The target is a bacterial DUF3010 domain-containing protein.

Target sequence: MKVIAIDIDSSRVIIYAIELLDDGTISNITGDFKSITIKDDYDNSEIREFQSTIHSFFDNLNPTKIAVLKRMTKGKFAASPVSFKLEGLIQCYQNCDVQFVSPLTLNAFYKKNVSTIELQNKYQTNAARLAQYLIS

Starting antibody Fv, numbered sequentially along each chain: VH: EVQLVQSGAEVKKPGSSVKVSCKASGMGSMLIFLHWVRQAPGQGLEWIGEISSYYTDTKYNQKFKDRATLTVDKSTSTAYMELSSLRSEDTAVYYCARRSFEYNSRALLVWGQGTLVTVSS VL: DIQMTQSPSSVSASVGDRVTITCKASQSISNYLAWYQQKPGKSPKLLIYKNEPVDSGVPSRFSDSGSGTDFTLTISSLQPEDFATYFCQQYYSSPWTFGGGTKVEIK

Predicted starting complex, target first:
């Protein structure tokens, strides 16, 4: 079972992908595609390139689940508008439905469970937590 | 770790064609935004073109557009560059390279080891 | 096409010297410039792009400056392992073009 977890921080899309093998072991399958950043979301070429790149990564892995960590849409702590533009481009992927998971759901899960995924990079913490949740 | 492993050196006659392969290996390896660049002996680098496997979109340096063909085979994780109508000035080391996704840059991060193509009569 | 003019073509320097390599674009490329190091018999290695080192493994003695048309790569204190050829590359517009290279030789 292959899952892809996505955390969007402003214009930076952070990726953590894992495979749950038949023997119960977990393999990190992210490779060097750990994040991608958009500089100018008014540049059509950059937007098309972002979409084609992340959809190619999904096709290459052929996952059973893809999820994006939800962010606030309103108020003082709302995520930036560009983050929702990138979210929409991810959601347009046609070969696997994209799920949306609340931070509250993750927090509730980790009250009962210990994180077992070893991190190489701190910025992937939320994506890795989401990835473990997806294989539970 | 992503690696790009190229085919071996070739000796060709003028007027013939060469097809250089570039196999991606390692976890999460992809054949997207691959570039081909060449370096003549003792010279600088020259961009040939780029290909992305997602849309099979190709872009060529106009200098090579009529002679170069870039393709990919997703089933084998292998990219190819074919150069036709070879001349002695096509003698060079040919590189495949992939740009980094982390910095949203067109700079070339991962390089193959290079393939020497020698064109002589 | 944007022409990249790189100078000098070669430099001979001692360990500890400051080495400066320049790259001039035929039109403004903003800061869309990359620097590569190539050791004999090896593939190019990306050092710096957009005035920042590619990762923490790049020694701090490497820095660049400039925007628009005039760019410099500086090696603040030359080390024996810095013996290589250095290239600039613009990625402002296609075709992506490279400078002619600067060979750094250690005396």
């Amino acid at each position: 079972m292959k899952v892809i977890a996505i955390d969007i921080d402003s214009s930076r899309v952070i990726i953590y992908a894992i495979e749950l093998l038949d023997d119960g072991t977990i393999s990190n399958i992210t490779g060097d595609f750990k994040s991608i950043t958009i500089k100018d979301d008014y540049d059509n070429s950059e937007i098309r390139e972002f979409q084609s790149t992340i959809h190619s990564f999904f096709d290459n892995l052929n996952p059973t689940k893809i999820a994006v960590l939800k962010r606030m849409t309103k108020g003082k702590f709302a995520a930036s508008p560009v983050s929702f533009k990138l979210e929409g481009l991810i959601q347009c992927y046609q070969n696997c439905d994209v799920q949306f998971v609340s931070p509250l759901t993750l927090n509730a899960f980790y009250k009962k469970n210990v994180s077992t995924i070893e991190l190489q990079n701190k910025y992937q913490t939320n994506a890795a937590r989401l990835a473990q949740y997806l294989i539970s | 770790e992503v690696q790009l492993v190229q085919s071996g050196a070739e000796v060709k006659k003028p007027g013939s064609s060469v097809k250089v392969s570039c196999k991606a290996s390692g976890m999460g390896s992809m054949l997207i935004f691959l570039h081909w660049v060449r370096q003549a002996p003792g010279q600088g680098l020259e961009w040939i073109g780029e290909i992305s496997s997602y849309y099979t979109d190709t872009k060529y340096n106009q200098k090579f557009k009529d002679r170069a063909t870039l393709t990919v085979d997703k089933s084998t994780s292998t990219a190819y560059m074919e150069l036709s109508s070879l001349r002695s000035e096509d003698t060079a080391v040919y590189y495949c390279a992939r740009r980094s996704f982390e910095y949203n840059s067109r700079a070339l991060l991962v390089w193959g080891q290079g393939t020497l193509v020698t064109v002589s009569s | 096409d944007i022409q990249m003019t790189q100078s000098p073509s070669s430099v001979s320097a001692s360990v500890g010297d400051r080495v400066t390599i320049t790259c001039k674009a035929s039109q403004s490329i903003s800061n869309y410039l990359a620097w590569y190091q190539q050791k004999p018999g090896k593939s190019p290695k990306l050092l710096i792009y957009k005035n920042e080192p590619v990762d923490s493994g790049v020694p701090s003695r490497f820095s660049d400056s400039g925007s628009g048309t005039d760019f410099t790569l500086t090696i603040s204190s030359l080390q024996p392992e810095d013996f290589a050829t250095y290239f600039c590359q613009q990625y402002y517009s296609s075709p992506w073009t490279f400078g002619g290279g600067t060979k750094v030789e250690i005396k």

All structures and outcomes here are model predictions, untested in the lab.

The first design makes one swap in CDR-H1, heavy-chain G28D. The glycine lightly brushes target I29, T30, G31 and N60. This design ranks worse than the start and is dropped. It has no reliably predicted binding position, so there are no new contacts to inspect. A charged side chain may be hard to fit where glycine lets the loop lie close to the target.

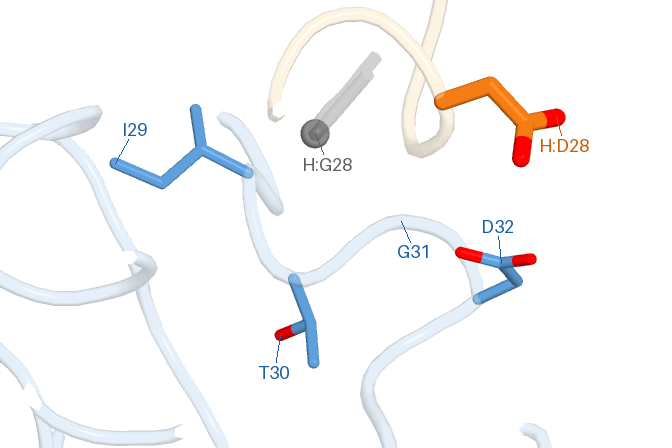
Heavy-chain G28D laid onto the earlier pose, with the old residue in gray, the new side chain in orange and target I29, T30, G31 and D32 in blue. Each close-up shows one of several predicted models, with close polar atoms joined by dashes; the text counts only contacts that most of the models share.

Next comes heavy-chain Y54H/R99M. Y54 in CDR-H2 rests against target S52 and S56, while R99 in CDR-H3 forms a salt bridge with target E49 on the same helix. The pair is predicted to impair binding, and the antibody can no longer be placed with confidence. Methionine has no charge to pair with glutamate, which is a plausible cause, though the two swaps cannot be separated.

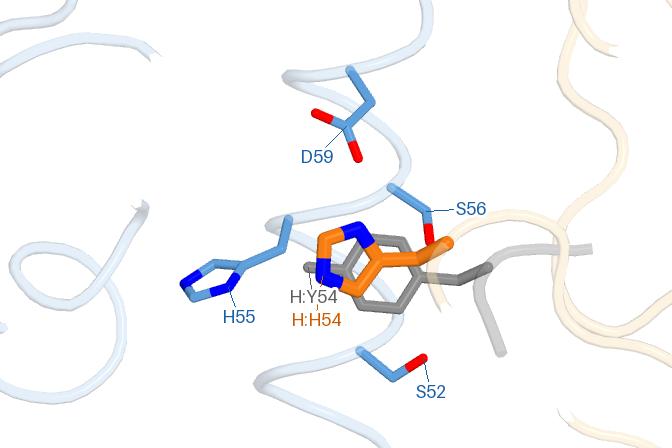
Heavy-chain Y54H beside target S52, H55, S56 and D59.

Heavy-chain Y54F/R98Q changes the same tyrosine along with CDR-H3's R98, the salt-bridge partner of target D32. It ranks worse than the start, and its docking is uncertain. Phenylalanine keeps the aromatic ring, so the lost positive charge seems the likelier explanation.

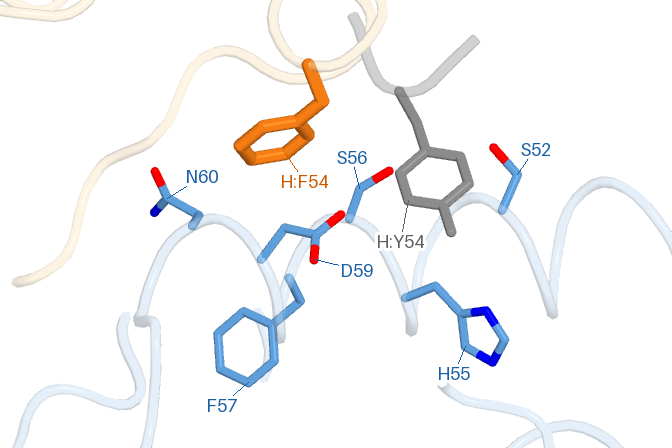
Heavy-chain Y54F with target S52, H55, S56, F57, D59 and N60.

In heavy-chain M30N/F101I, two hydrophobic residues change together. M30 in CDR-H1 nestles among target F33, S56, F57 and N60, and F101 in CDR-H3 leans on target F33 and T53. The result ranks worse, with no dependable model of the complex. A small polar amide and a branched aliphatic side chain may cover this aromatic patch poorly, and either could be responsible.

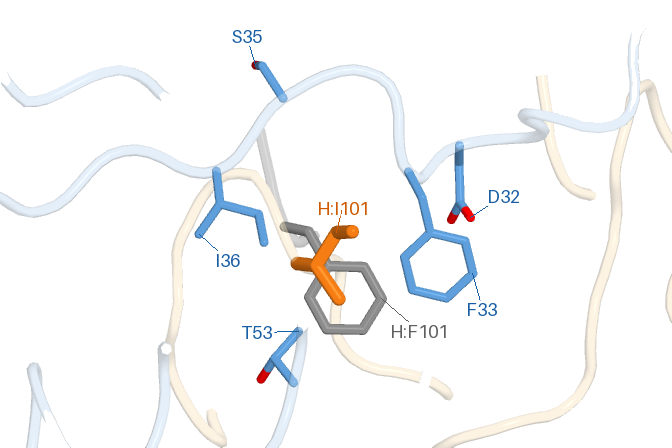
Heavy-chain F101I near target D32, F33, S35, I36 and T53.

Heavy-chain F33D/R98N replaces a CDR-H1 ring that lies against target E49 and T53, plus the arginine paired with target D32. These swaps are predicted to impair binding. No clear pose emerges, but the chemistry suggests two problems: one swap puts a negative charge near target E49, and the other removes a positive charge from beside target D32.

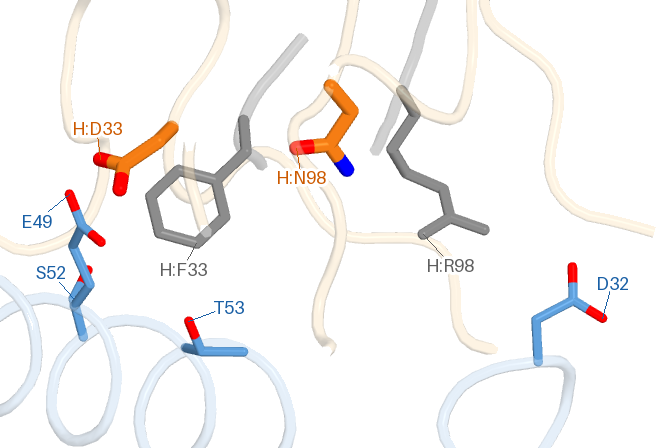
Heavy-chain F33D/R98N with target D32, E49, S52 and T53.

Still working from the start, the next design is heavy-chain Y55W/R99K. Y55 in CDR-H2 contacts target S52, and R99 pairs with target E49. The ranking is about the same, and the swaps are not kept. Tryptophan still meets target S52 and lysine preserves the salt bridge, suggesting that position 99 needs a positive charge more than arginine in particular. Elsewhere, heavy-chain G28 gains a backbone-to-backbone hydrogen bond with target I29, while heavy-chain E102 loses its hydrogen bond to target Y123.

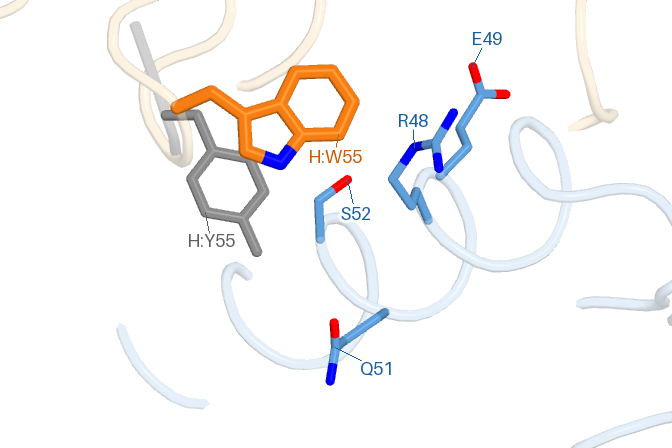
Heavy-chain Y55W beside target R48, E49, Q51 and S52.

Heavy-chain N104H alters a CDR-H3 residue that just grazes target T37, K39 and E46. Predicted binding is essentially unchanged, so the start remains the best design so far. The histidine settles against target K39 and E46 and hydrogen-bonds to the latter, and heavy-chain Y103 picks up contacts with target E46 and E49. The bond from heavy-chain E102 to target Y123 disappears again. New contacts alone do not guarantee a better rank.

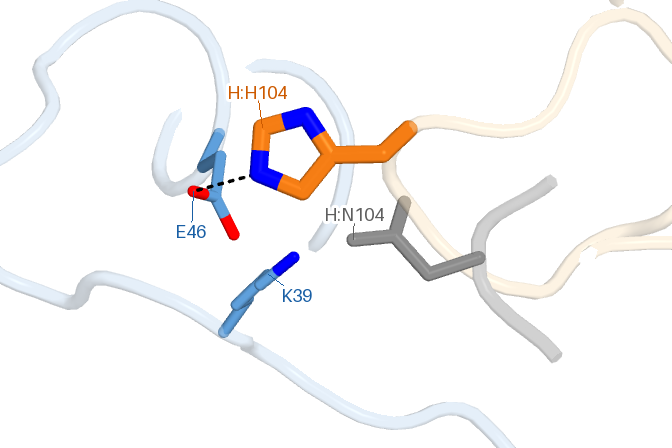
Heavy-chain N104H near target K39 and E46, with the old binder laid onto the new pose.

Heavy-chain Y55W/F101P changes the tyrosine beside target S52 and the phenylalanine against target F33 and T53. This one ranks worse, and where it would sit on the target is unclear. Since Y55W was tolerated alongside R99K, suspicion falls on the proline, which removes an aromatic ring and constrains the CDR-H3 backbone.

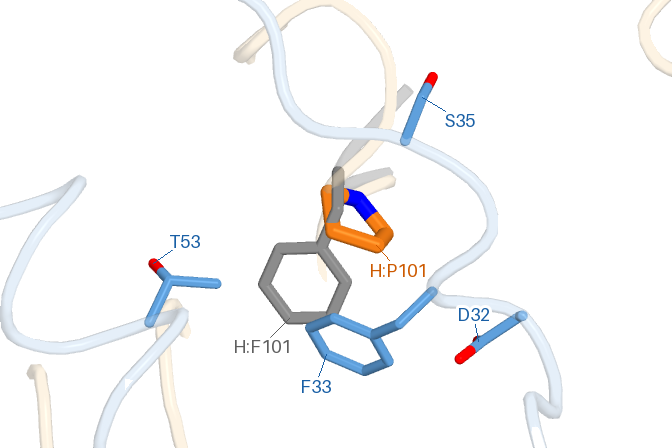
Heavy-chain F101P with target D32, F33, S35 and T53.

The next pair is heavy-chain S53T/E102D. S53 in CDR-H2 has no consistent contact with the target, while E102 in CDR-H3 hydrogen-bonds to target Y123. Together they are predicted to improve binding, and this becomes the best design so far.

The antibody shifts on the target. The new threonine hydrogen-bonds to target S52, while the shorter aspartate has no regular partner. Heavy-chain F101 trades its contact with target T53 for one with target D32, heavy-chain Y103 moves against target S45 and E46, and heavy-chain R106 gives up a salt bridge to target E49. The gain may come from the new bond, the new seating or both, and neither swap can claim it alone.

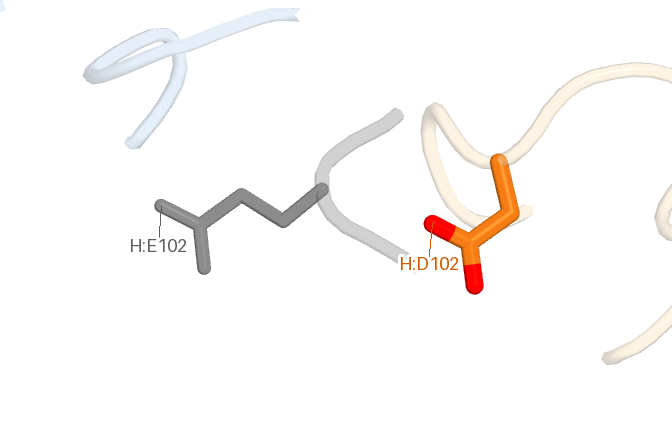
Heavy-chain E102D, with the old binder laid onto the new pose and no target residue near enough to draw.

On that background, heavy-chain S100G removes a CDR-H3 side chain that makes no lasting contact with the target. The design ranks far better, and the swap is carried forward. Glycine has no steady partner either, but nearby heavy-chain D102 now touches target T37 and hydrogen-bonds to its backbone. In CDR-H1, M27 gains a backbone-to-backbone hydrogen bond with target G31. Glycine allows backbone angles that other residues disfavor, so it probably helps by letting the loop bring its neighbors into place.

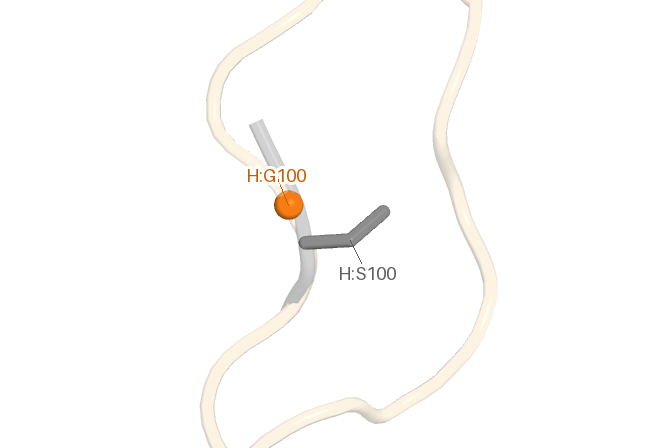
Heavy-chain S100G, with no target residue close enough to show.

Heavy-chain S29N/Y54Q follows. S29 in CDR-H1 hydrogen-bonds through its backbone to target N60, and Y54 by now only skims target S56. Predicted binding improves, making this the best design so far. The asparagine hydrogen-bonds to the backbone of target D32, the glutamine makes only glancing contact with target S52 and S56, and heavy-chain Y55 loses its contact with target S52. The asparagine's bond is a plausible source of the gain, though the swaps are not isolated. In this pose, position 54 appears not to need a ring.

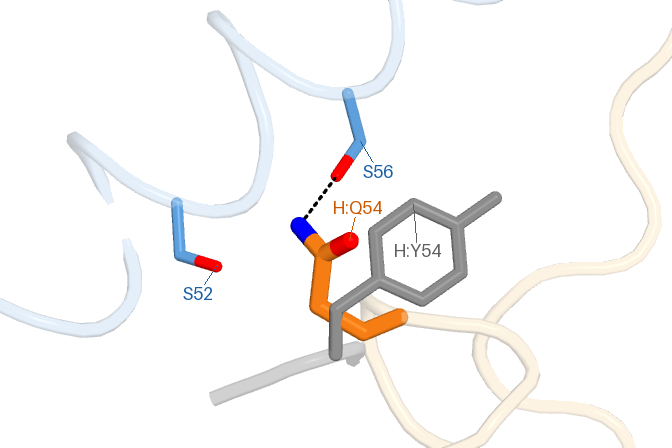
Heavy-chain Y54Q beside target S52 and S56.

With those swaps kept, the next design is heavy-chain G28D/F101L. The backbone of G28 now hydrogen-bonds to target N60, and F101 lies against target D32 and F33. It ranks far worse, and no trustworthy pose is found. G28D was already unfavorable alone, and leucine may add to the damage by taking a flat ring away from target F33.

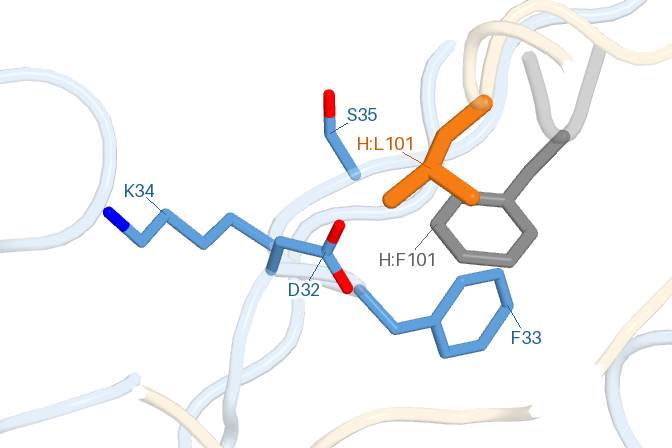
Heavy-chain F101L laid onto the earlier pose, near target D32, F33, K34 and S35.

Heavy-chain D57N/N104V pairs a CDR-H2 position that has no regular target contact with N104, which now touches target K39 and hydrogen-bonds to target E46. The swaps are predicted to impair binding severely. Position 57 still has no partner, and valine keeps the contact with target K39 but cannot make the hydrogen bond.

The whole pose also moves. Heavy-chain F101 and Y103 reach target I36, and Y103 forms a backbone-to-backbone hydrogen bond with target T37. Meanwhile, heavy-chain G28 and M30 lose their hold on target N60, and heavy-chain T53 loses its bond to target S52. Removing a polar anchor at 104 may let the antibody slide, though an effect of the charge change at 57 cannot be excluded.

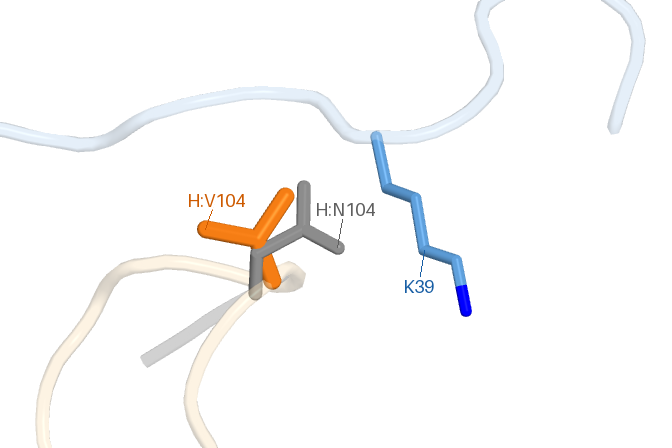
Heavy-chain N104V beside target K39, with the old binder laid onto the new pose.

In heavy-chain M27Y/N29S, both swaps fall in CDR-H1, where M27 rests on target I29 and N29 bonds to the backbone of target D32. This ranks worse than the best design so far. Tyrosine still covers target I29, but serine only brushes target N60, and heavy-chain T53 no longer fits snugly against target S52 and T53. That is consistent with a useful role for the asparagine's hydrogen bond, although the bulkier tyrosine could also contribute.

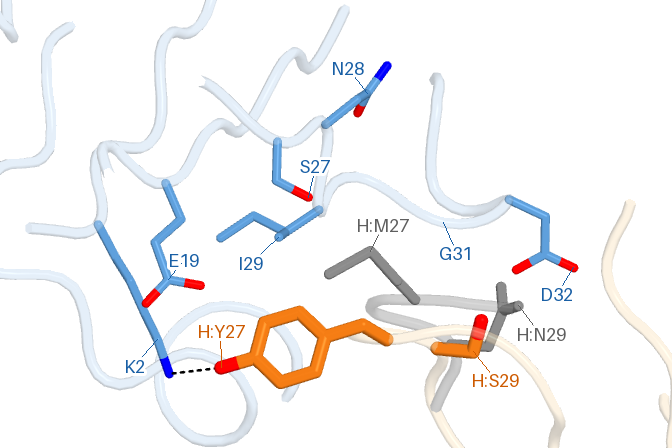
Heavy-chain M27Y/N29S with target K2, E19, S27, N28, I29, G31 and D32.

Heavy-chain M27Y/F101L changes the methionine on target I29 and the phenylalanine against target D32 and F33. The design ranks far worse and cannot be docked with any certainty. M27Y still allowed a defined pose in the previous design, which points toward the leucine. Every design that replaces heavy-chain F101 lacks a reliable pose, although each also carries a second swap.

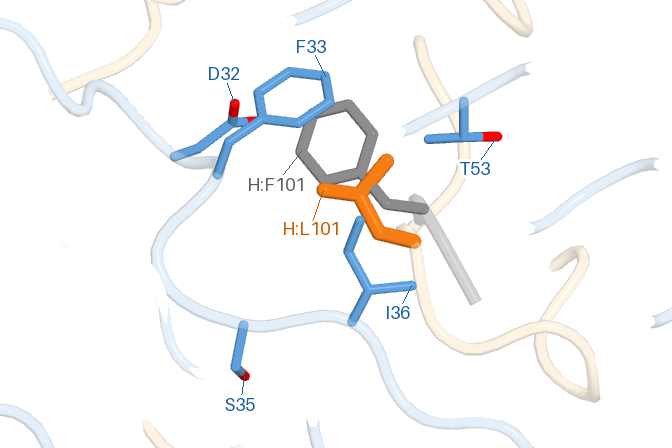
Heavy-chain F101L near target D32, F33, S35, I36 and T53.

The best design overall carries heavy-chain S29N/S53T/Y54Q/S100G/E102D. It ranks far better than the start, and its interface is predicted with confidence.

Its sequence: VH: EVQLVQSGAEVKKPGSSVKVSCKASGMGNMLIFLHWVRQAPGQGLEWIGEISTQYTDTKYNQKFKDRATLTVDKSTSTAYMELSSLRSEDTAVYYCARRGFDYNSRALLVWGQGTLVTVSS VL: DIQMTQSPSSVSASVGDRVTITCKASQSISNYLAWYQQKPGKSPKLLIYKNEPVDSGVPSRFSDSGSGTDFTLTISSLQPEDFATYFCQQYYSSPWTFGGGTKVEIK

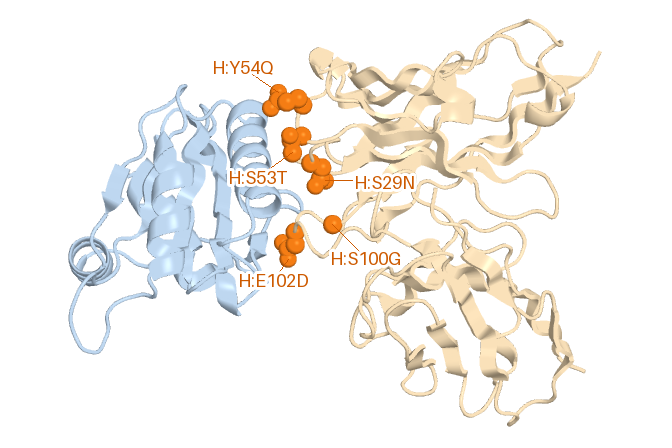
The whole final complex, with the target in pale blue, the binder in pale orange and side chains that differ from the start as orange spheres.

Against this target, the predictions favor a heavy-chain interface with hydrophobic contacts flanked by charge pairs. Heavy-chain M30 and F101 cover the patch around target F33, heavy-chain F33 and Y103 lie along the helix bearing target E49, and heavy-chain M27 covers target I29. Positive charges at heavy-chain 98 and 99 meet target D32 and E49, with lysine apparently acceptable at 99. The light chain adds little beyond light-chain K50, which sits near the like-charged target K39 and is never varied.

Around that core, the predictions favor compact hydrogen-bonding side chains: heavy-chain N29 for the backbone of target D32, heavy-chain T53 for target S52, heavy-chain D102 for the backbone of target T37, and asparagine or perhaps histidine at heavy-chain 104 for target E46. They also favor glycine at heavy-chain 28 and 100, the two preferences backed by single swaps. Aspartate at heavy-chain 28 is best avoided. On the less direct evidence of paired swaps, so is removing either positive charge, replacing heavy-chain F101, putting small polar or acidic residues at heavy-chain 30 or 33, or placing valine at heavy-chain 104.